Biochemist: The target is holo-[acyl-carrier-protein] synthase from the Patescibacteria group: MNKLKGVGIDIVDVSRFEKFNSKISDPFLKKVFFEKELGYCFSFKNPAPHLAGTFSAKEAVSKALGVKLFPFSEIEIRHGKDGEPVAFHKGKKISVNISITHTDTVAAAIAVA

The starting antibody Fv, numbered sequentially along each chain, is: VH: EVQLQESGPSLVKPSQTLSLTCSVTGDSIEDGDWSWIRKFPGNKLEYMGYIYDDGDTNYHPSLKSRISITRDTSKNQHYLQLSSVTTEDTATYYCANLEDFYWGEGTLVTVSA VL: DIVLTQSPATLSVTPGDSVSLSCRASQSGFFQIHWYQQKSHESPRLLIKYAYFRSSGIPSRFSGSGSGTDFTLSINSVETEDFGMYFCQQSGQPPTTFGGGTKLEIK

Structural biologist: All structures and binding outcomes here are computed, not measured.

Biochemist: In CDR-L1, VL Phe30 rests on target Ser43, and VL Phe31 on target Ile24 and Phe42. What do you predict for F30R with F31Y?

Structural biologist: Probably no real change in engagement, so the parent stays. VL Arg30 hydrogen-bonds to target Tyr40 and lies against Phe44, while VL Tyr31 only grazes Ser43. Gains and losses may cancel.

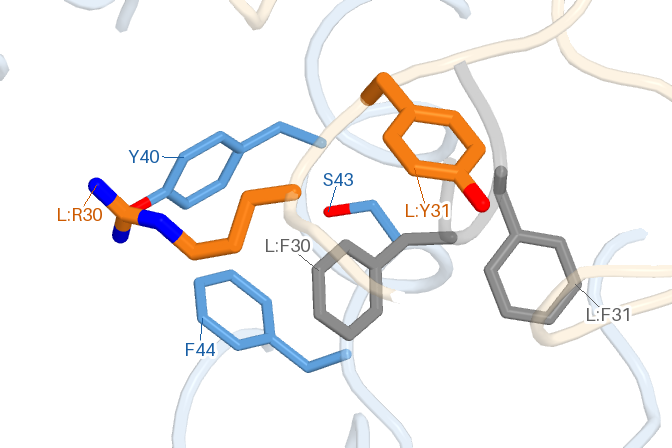
VL F30R and F31Y by target Tyr40, Ser43 and Phe44, with old side chains gray, new ones orange and target residues blue. The close-ups each come from a single predicted structure, whose polar contacts are dashed; only those that persist from model to model count as bonds in the text.

Biochemist: Take that pair again and add VL Y52E, at a CDR-L2 tyrosine touching target Ile24. Gain or loss?

Structural biologist: A predicted gain, and this becomes the parent. VL Glu52 keeps the Ile24 contact and adds a hydrogen bond to target Ser25. Since the pair alone makes little difference, Y52E likely supplies the improvement, perhaps through that bond. Elsewhere, VH Asp27 gains a salt bridge to target Lys92.

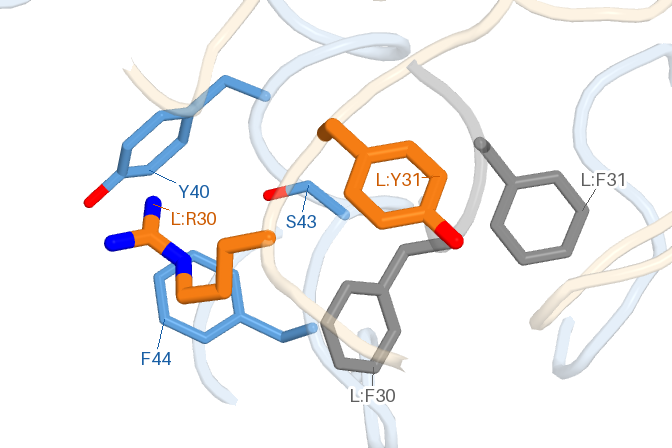
VL F30R and F31Y near target Tyr40, Ser43 and Phe44.

Biochemist: VL Arg30 lies against target Phe44, and VL Tyr50, in CDR-L2, covers helical target residues Glu35, Lys36 and Gly39. How would R30H with Y50Q change engagement?

Structural biologist: It weakens predicted engagement greatly, leaving no reliable pose. Glycine exposes a patch of helix that a flat ring can cover, and glutamine may do that poorly, though R30H could contribute.

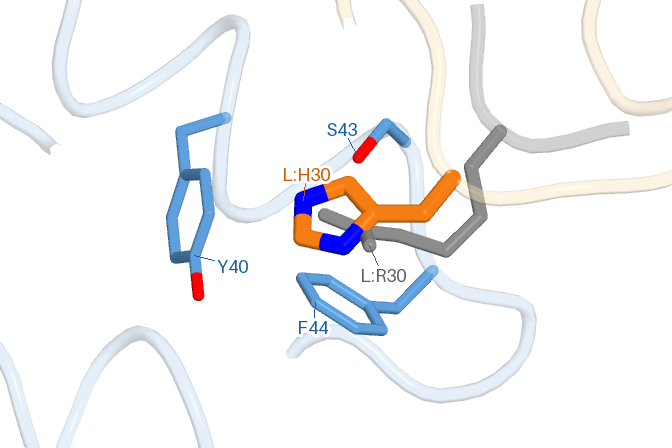
VL R30H with target Tyr40, Ser43 and Phe44.

Biochemist: Framework VL Lys49 forms a salt bridge with target Glu35, and VL Glu52 contacts target Ile24 and Ser25. Does the binder attach better after K49F with E52Y?

Structural biologist: No, it is predicted to attach less well. The rings touch Glu35 and Ile24 respectively, but the salt bridge and the Ser25 hydrogen bond disappear. Either loss could explain it.

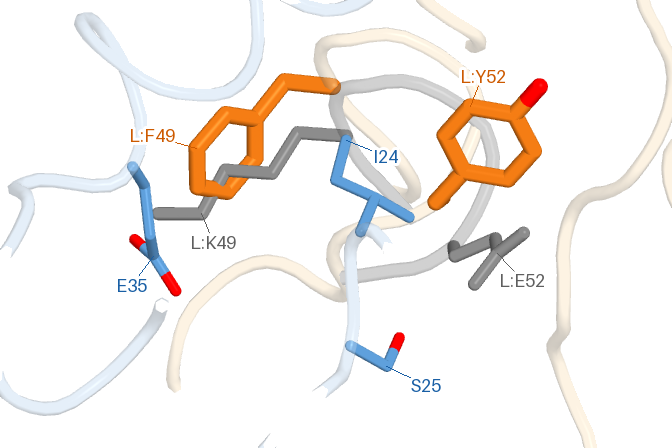
VL K49F and E52Y with target Ile24, Ser25 and Glu35.

Biochemist: VL Tyr31 grazes target Ser43, while VL Tyr50 sits on the target helix. What is the impact of Y31R with Y50N?

Structural biologist: Strongly negative, most likely, with no dependable placement. Losing the ring at VL position 50 is again a suspect, but arginine's effect cannot be separated.

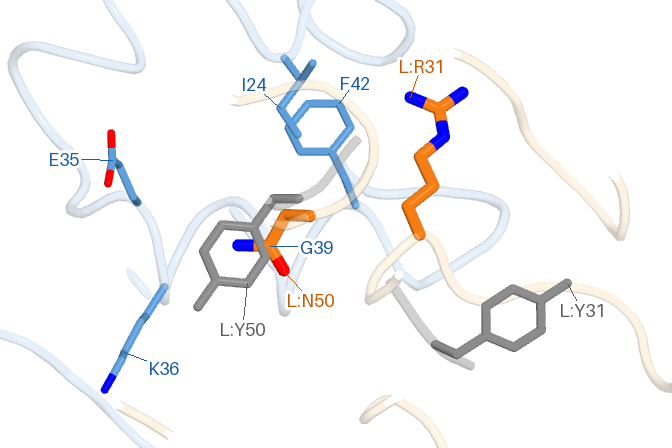
VL Y31R and Y50N with target Ile24, Glu35, Lys36, Gly39 and Phe42.

Biochemist: VH Tyr52, in CDR-H2, leans on target Lys81, and VL Lys49 pairs with target Glu35. True or false: VH Y52E with VL K49H changes binding very little.

Structural biologist: False; predicted binding deteriorates. VH Glu52 makes a salt bridge with Lys81, and VL His49 hydrogen-bonds to Glu35. Mostly neutral histidine may be a poor substitute for lysine, and another acid may add little where VH Asp54 and Asp56 already engage Lys81.

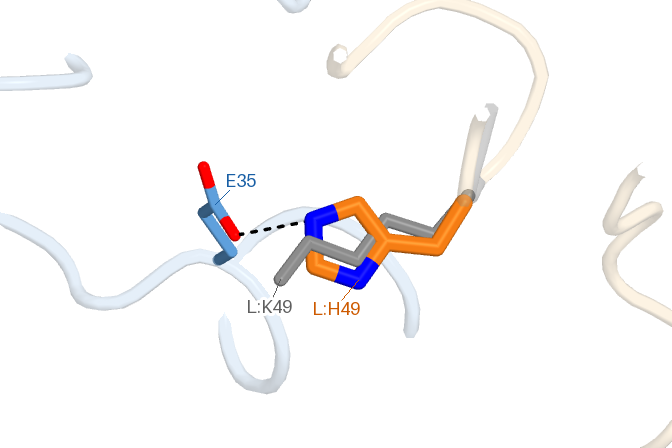
VL K49H with target Glu35.

Biochemist: Besides the VH Asp56 bridge to Lys81 and VL Tyr50 on the helix, VL Phe53 nestles among target Ile24, Ser25, Lys30, Glu35 and Leu38. Predict the consequence of VH D56N with VL Y50A and F53E.

Structural biologist: Probably much weaker engagement, and no credible pose emerges. A charge and two rings go together, so none can be singled out, although glutamate seems ill suited beside Leu38 and Glu35.

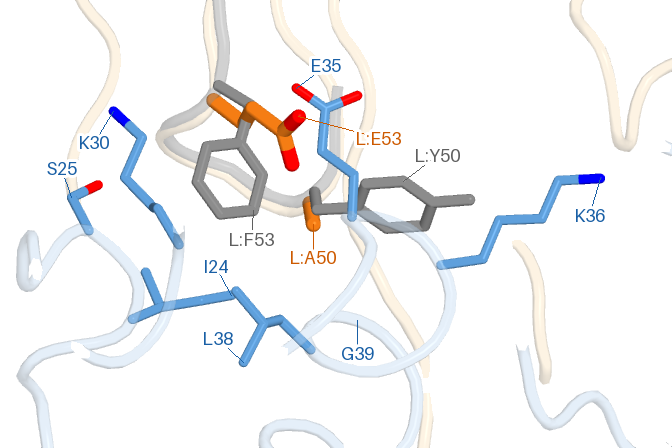
VL Y50A and F53E, laid onto the parent's pose, with target Ile24, Ser25, Lys30, Glu35, Lys36, Leu38 and Gly39.

Biochemist: VH Glu99, in CDR-H3, just brushes target Lys36, which VL Tyr50 also contacts. Is VH E99W with VL Y50K a gain or a loss?

Structural biologist: Seemingly a large loss, with the predicted arrangement uncertain. Lysine replaces the ring with a positive charge near Lys36, and the bulky tryptophan might also interfere.

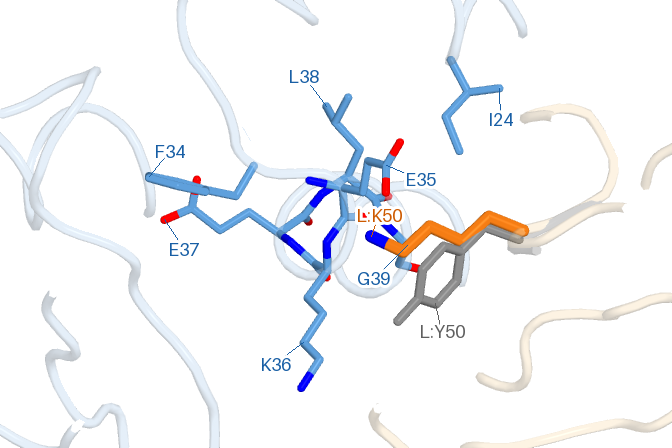
VL Y50K, laid onto the parent's pose, with target Ile24 and the stretch from Phe34 to Gly39.

Biochemist: Salt bridges join VH Asp27 in CDR-H1 to target Lys92, VH Asp100 in CDR-H3 to target Lys36, and VL Lys49 to target Glu35. How would VH D27G and D100E with VL K49Y affect engagement?

Structural biologist: They weaken it sharply in the prediction, which yields no trustworthy pose. Two charges vanish and another gains a longer side chain, so disrupted charge pairing is plausible.

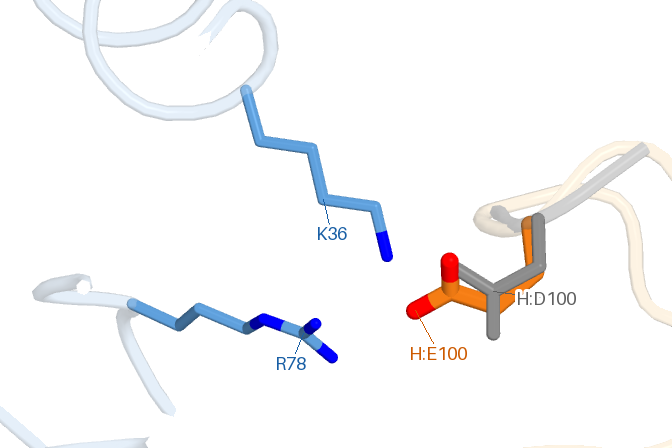
VH D100E, laid onto the parent's pose, with target Lys36 and Arg78.

Biochemist: VH Asp31, in CDR-H1, also pairs with target Lys92, and VL Tyr31 grazes Ser43. Does VH D31E with VL Y31L attach better?

Structural biologist: No, less well, by prediction. VH Glu31 only skims target Phe88, Gly91, Lys92 and Lys93, and VH Asp27 loses its bridge too. VL Leu31 still grazes Ser43. The longer acid may fit Lys92 poorly, though leucine could share responsibility.

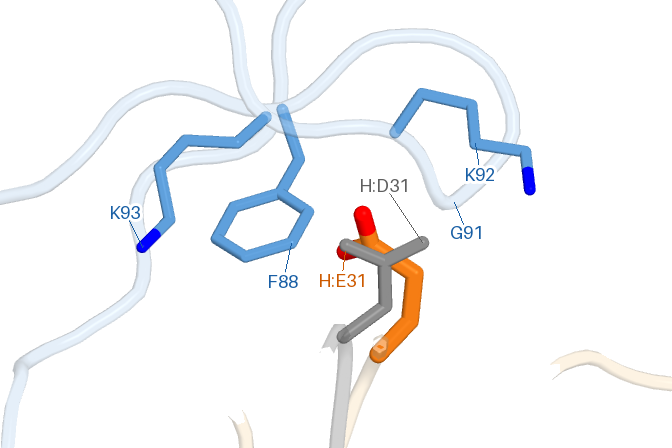
VH D31E with target Phe88, Gly91, Lys92 and Lys93.

Biochemist: At that same Lys92 bridge and the helix contact, what is the impact of VH D31A with VL Y50F?

Structural biologist: Negative, most likely. VH Ala31 makes no lasting contact, while VL Phe50 still covers target Glu35, Lys36 and Gly39. The ring seems enough to preserve the pose; the cost could come from the lost bridge or the missing hydroxyl.

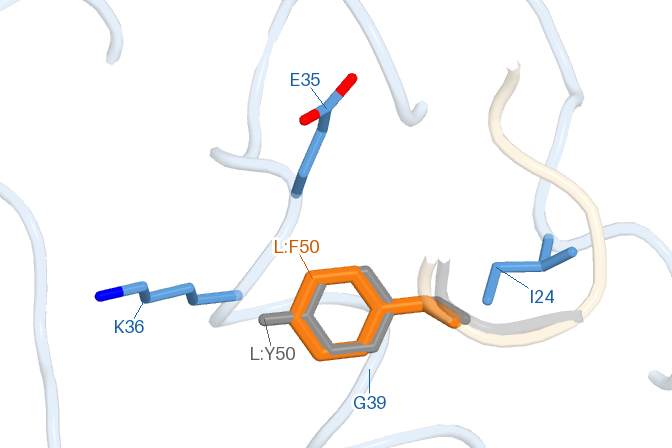
VL Y50F with target Ile24, Glu35, Lys36 and Gly39.

Biochemist: VH Asp54 pairs with target Lys81, and VL Tyr50 covers the helix. True or false: VH D54N with VL Y50S changes little.

Structural biologist: False; predicted binding deteriorates badly, without a settled pose. Serine offers a hydroxyl but no ring, and asparagine removes a charge, so both are suspects.

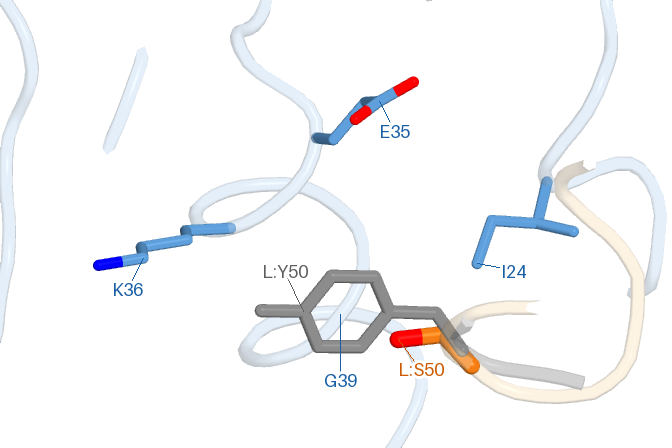
VL Y50S, laid onto the parent's pose, with target Ile24, Glu35, Lys36 and Gly39.

Biochemist: VH Asp56 pairs with Lys81, and VL Gln32, in CDR-L1, hydrogen-bonds to the backbone of target Gly39. Your prediction for VH D56F with VL Q32E?

Structural biologist: Probably far weaker engagement, with no convincing placement. Phenylalanine cannot form the salt bridge, and glutamate may put an unpartnered charge against the helix backbone.

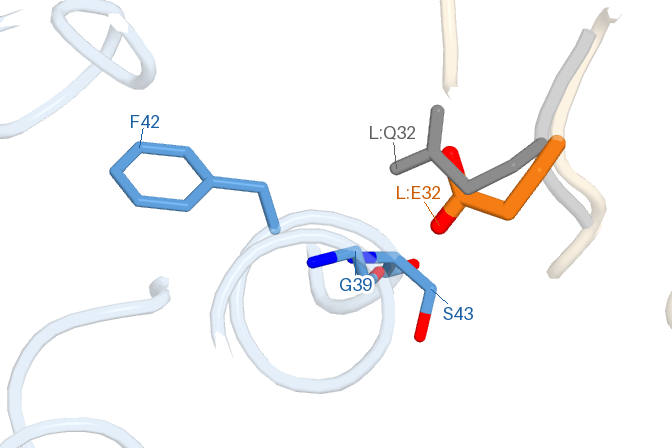
VL Q32E, laid onto the parent's pose, with target Gly39, Phe42 and Ser43.

Biochemist: VH Asp54 bridges to Lys81, and VL Phe53 sits by target Ile24 and Leu38. Is VH D54S with VL F53Y a gain or a loss?

Structural biologist: A large predicted loss, with the pose unresolved. The added hydroxyl may not fit that snug site, or the missing acid may be responsible.

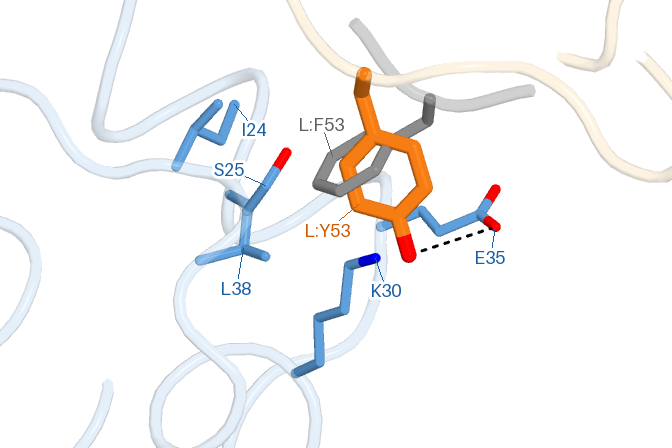
VL F53Y with target Ile24, Ser25, Lys30, Glu35 and Leu38.

Biochemist: VL Gln32 bonds to target Gly39, while VL Gly92, in CDR-L3, has no consistent contact. How would Q32G with G92Q change engagement?

Structural biologist: It strengthens predicted engagement, and both mutations are kept. VL Gly32 gives up the contact, but VL Gln92 rests on target Ser43 and hydrogen-bonds to its backbone, to which VL Arg30 now also bonds. Removing one glutamine may make room for the other, though neither mutation is tested alone.

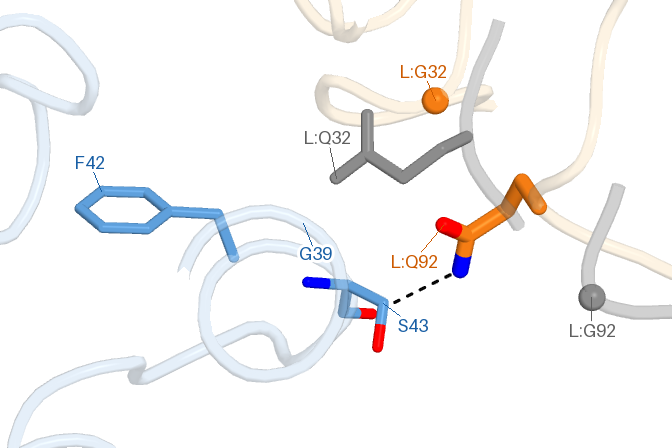
VL Q32G and G92Q with target Gly39, Phe42 and Ser43.

Biochemist: Which design is best overall?

Structural biologist: That last variant, carrying VL F30R, F31Y, Q32G, Y52E and G92Q. It is predicted to bind far better than the start, with a confidently modelled interface: VH: EVQLQESGPSLVKPSQTLSLTCSVTGDSIEDGDWSWIRKFPGNKLEYMGYIYDDGDTNYHPSLKSRISITRDTSKNQHYLQLSSVTTEDTATYYCANLEDFYWGEGTLVTVSA VL: DIVLTQSPATLSVTPGDSVSLSCRASQSGRYGIHWYQQKSHESPRLLIKYAEFRSSGIPSRFSGSGSGTDFTLSINSVETEDFGMYFCQQSQQPPTTFGGGTKLEIK

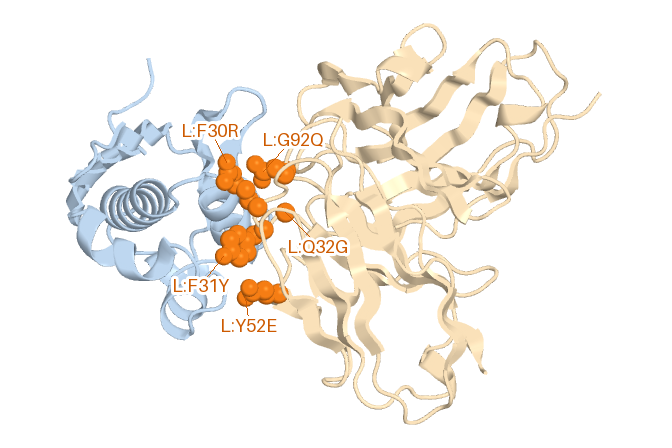
The final complex, with the target pale blue, the binder pale orange and changed side chains as orange spheres.

Biochemist: What does this target want from a binder?

Structural biologist: The predictions favor aromatic cover and matched charges, though most evidence comes from combined mutations. VL Tyr50 covers the target helix around Gly39, and VL Phe53 fits beside target Ile24 and Leu38. VL Lys49 meets target Glu35, while VH Asp100, Asp53 and the Asp54/Asp56 pair meet target Lys36, Lys93 and Lys81, respectively.

At the edges, they favor hydrogen bonding: VL Glu52 to target Ser25, VL Tyr31 to the target Ser22 backbone, and VL Arg30 and Gln92 to the target Ser43 backbone, with glycine at VL position 32.

They argue against non-aromatic residues at VL position 50, replacing VL Lys49 or Phe53, and removing the acids around target Lys81. Even conservative swaps at VL Phe53 and VH Asp31 appear only in variants predicted to bind less well.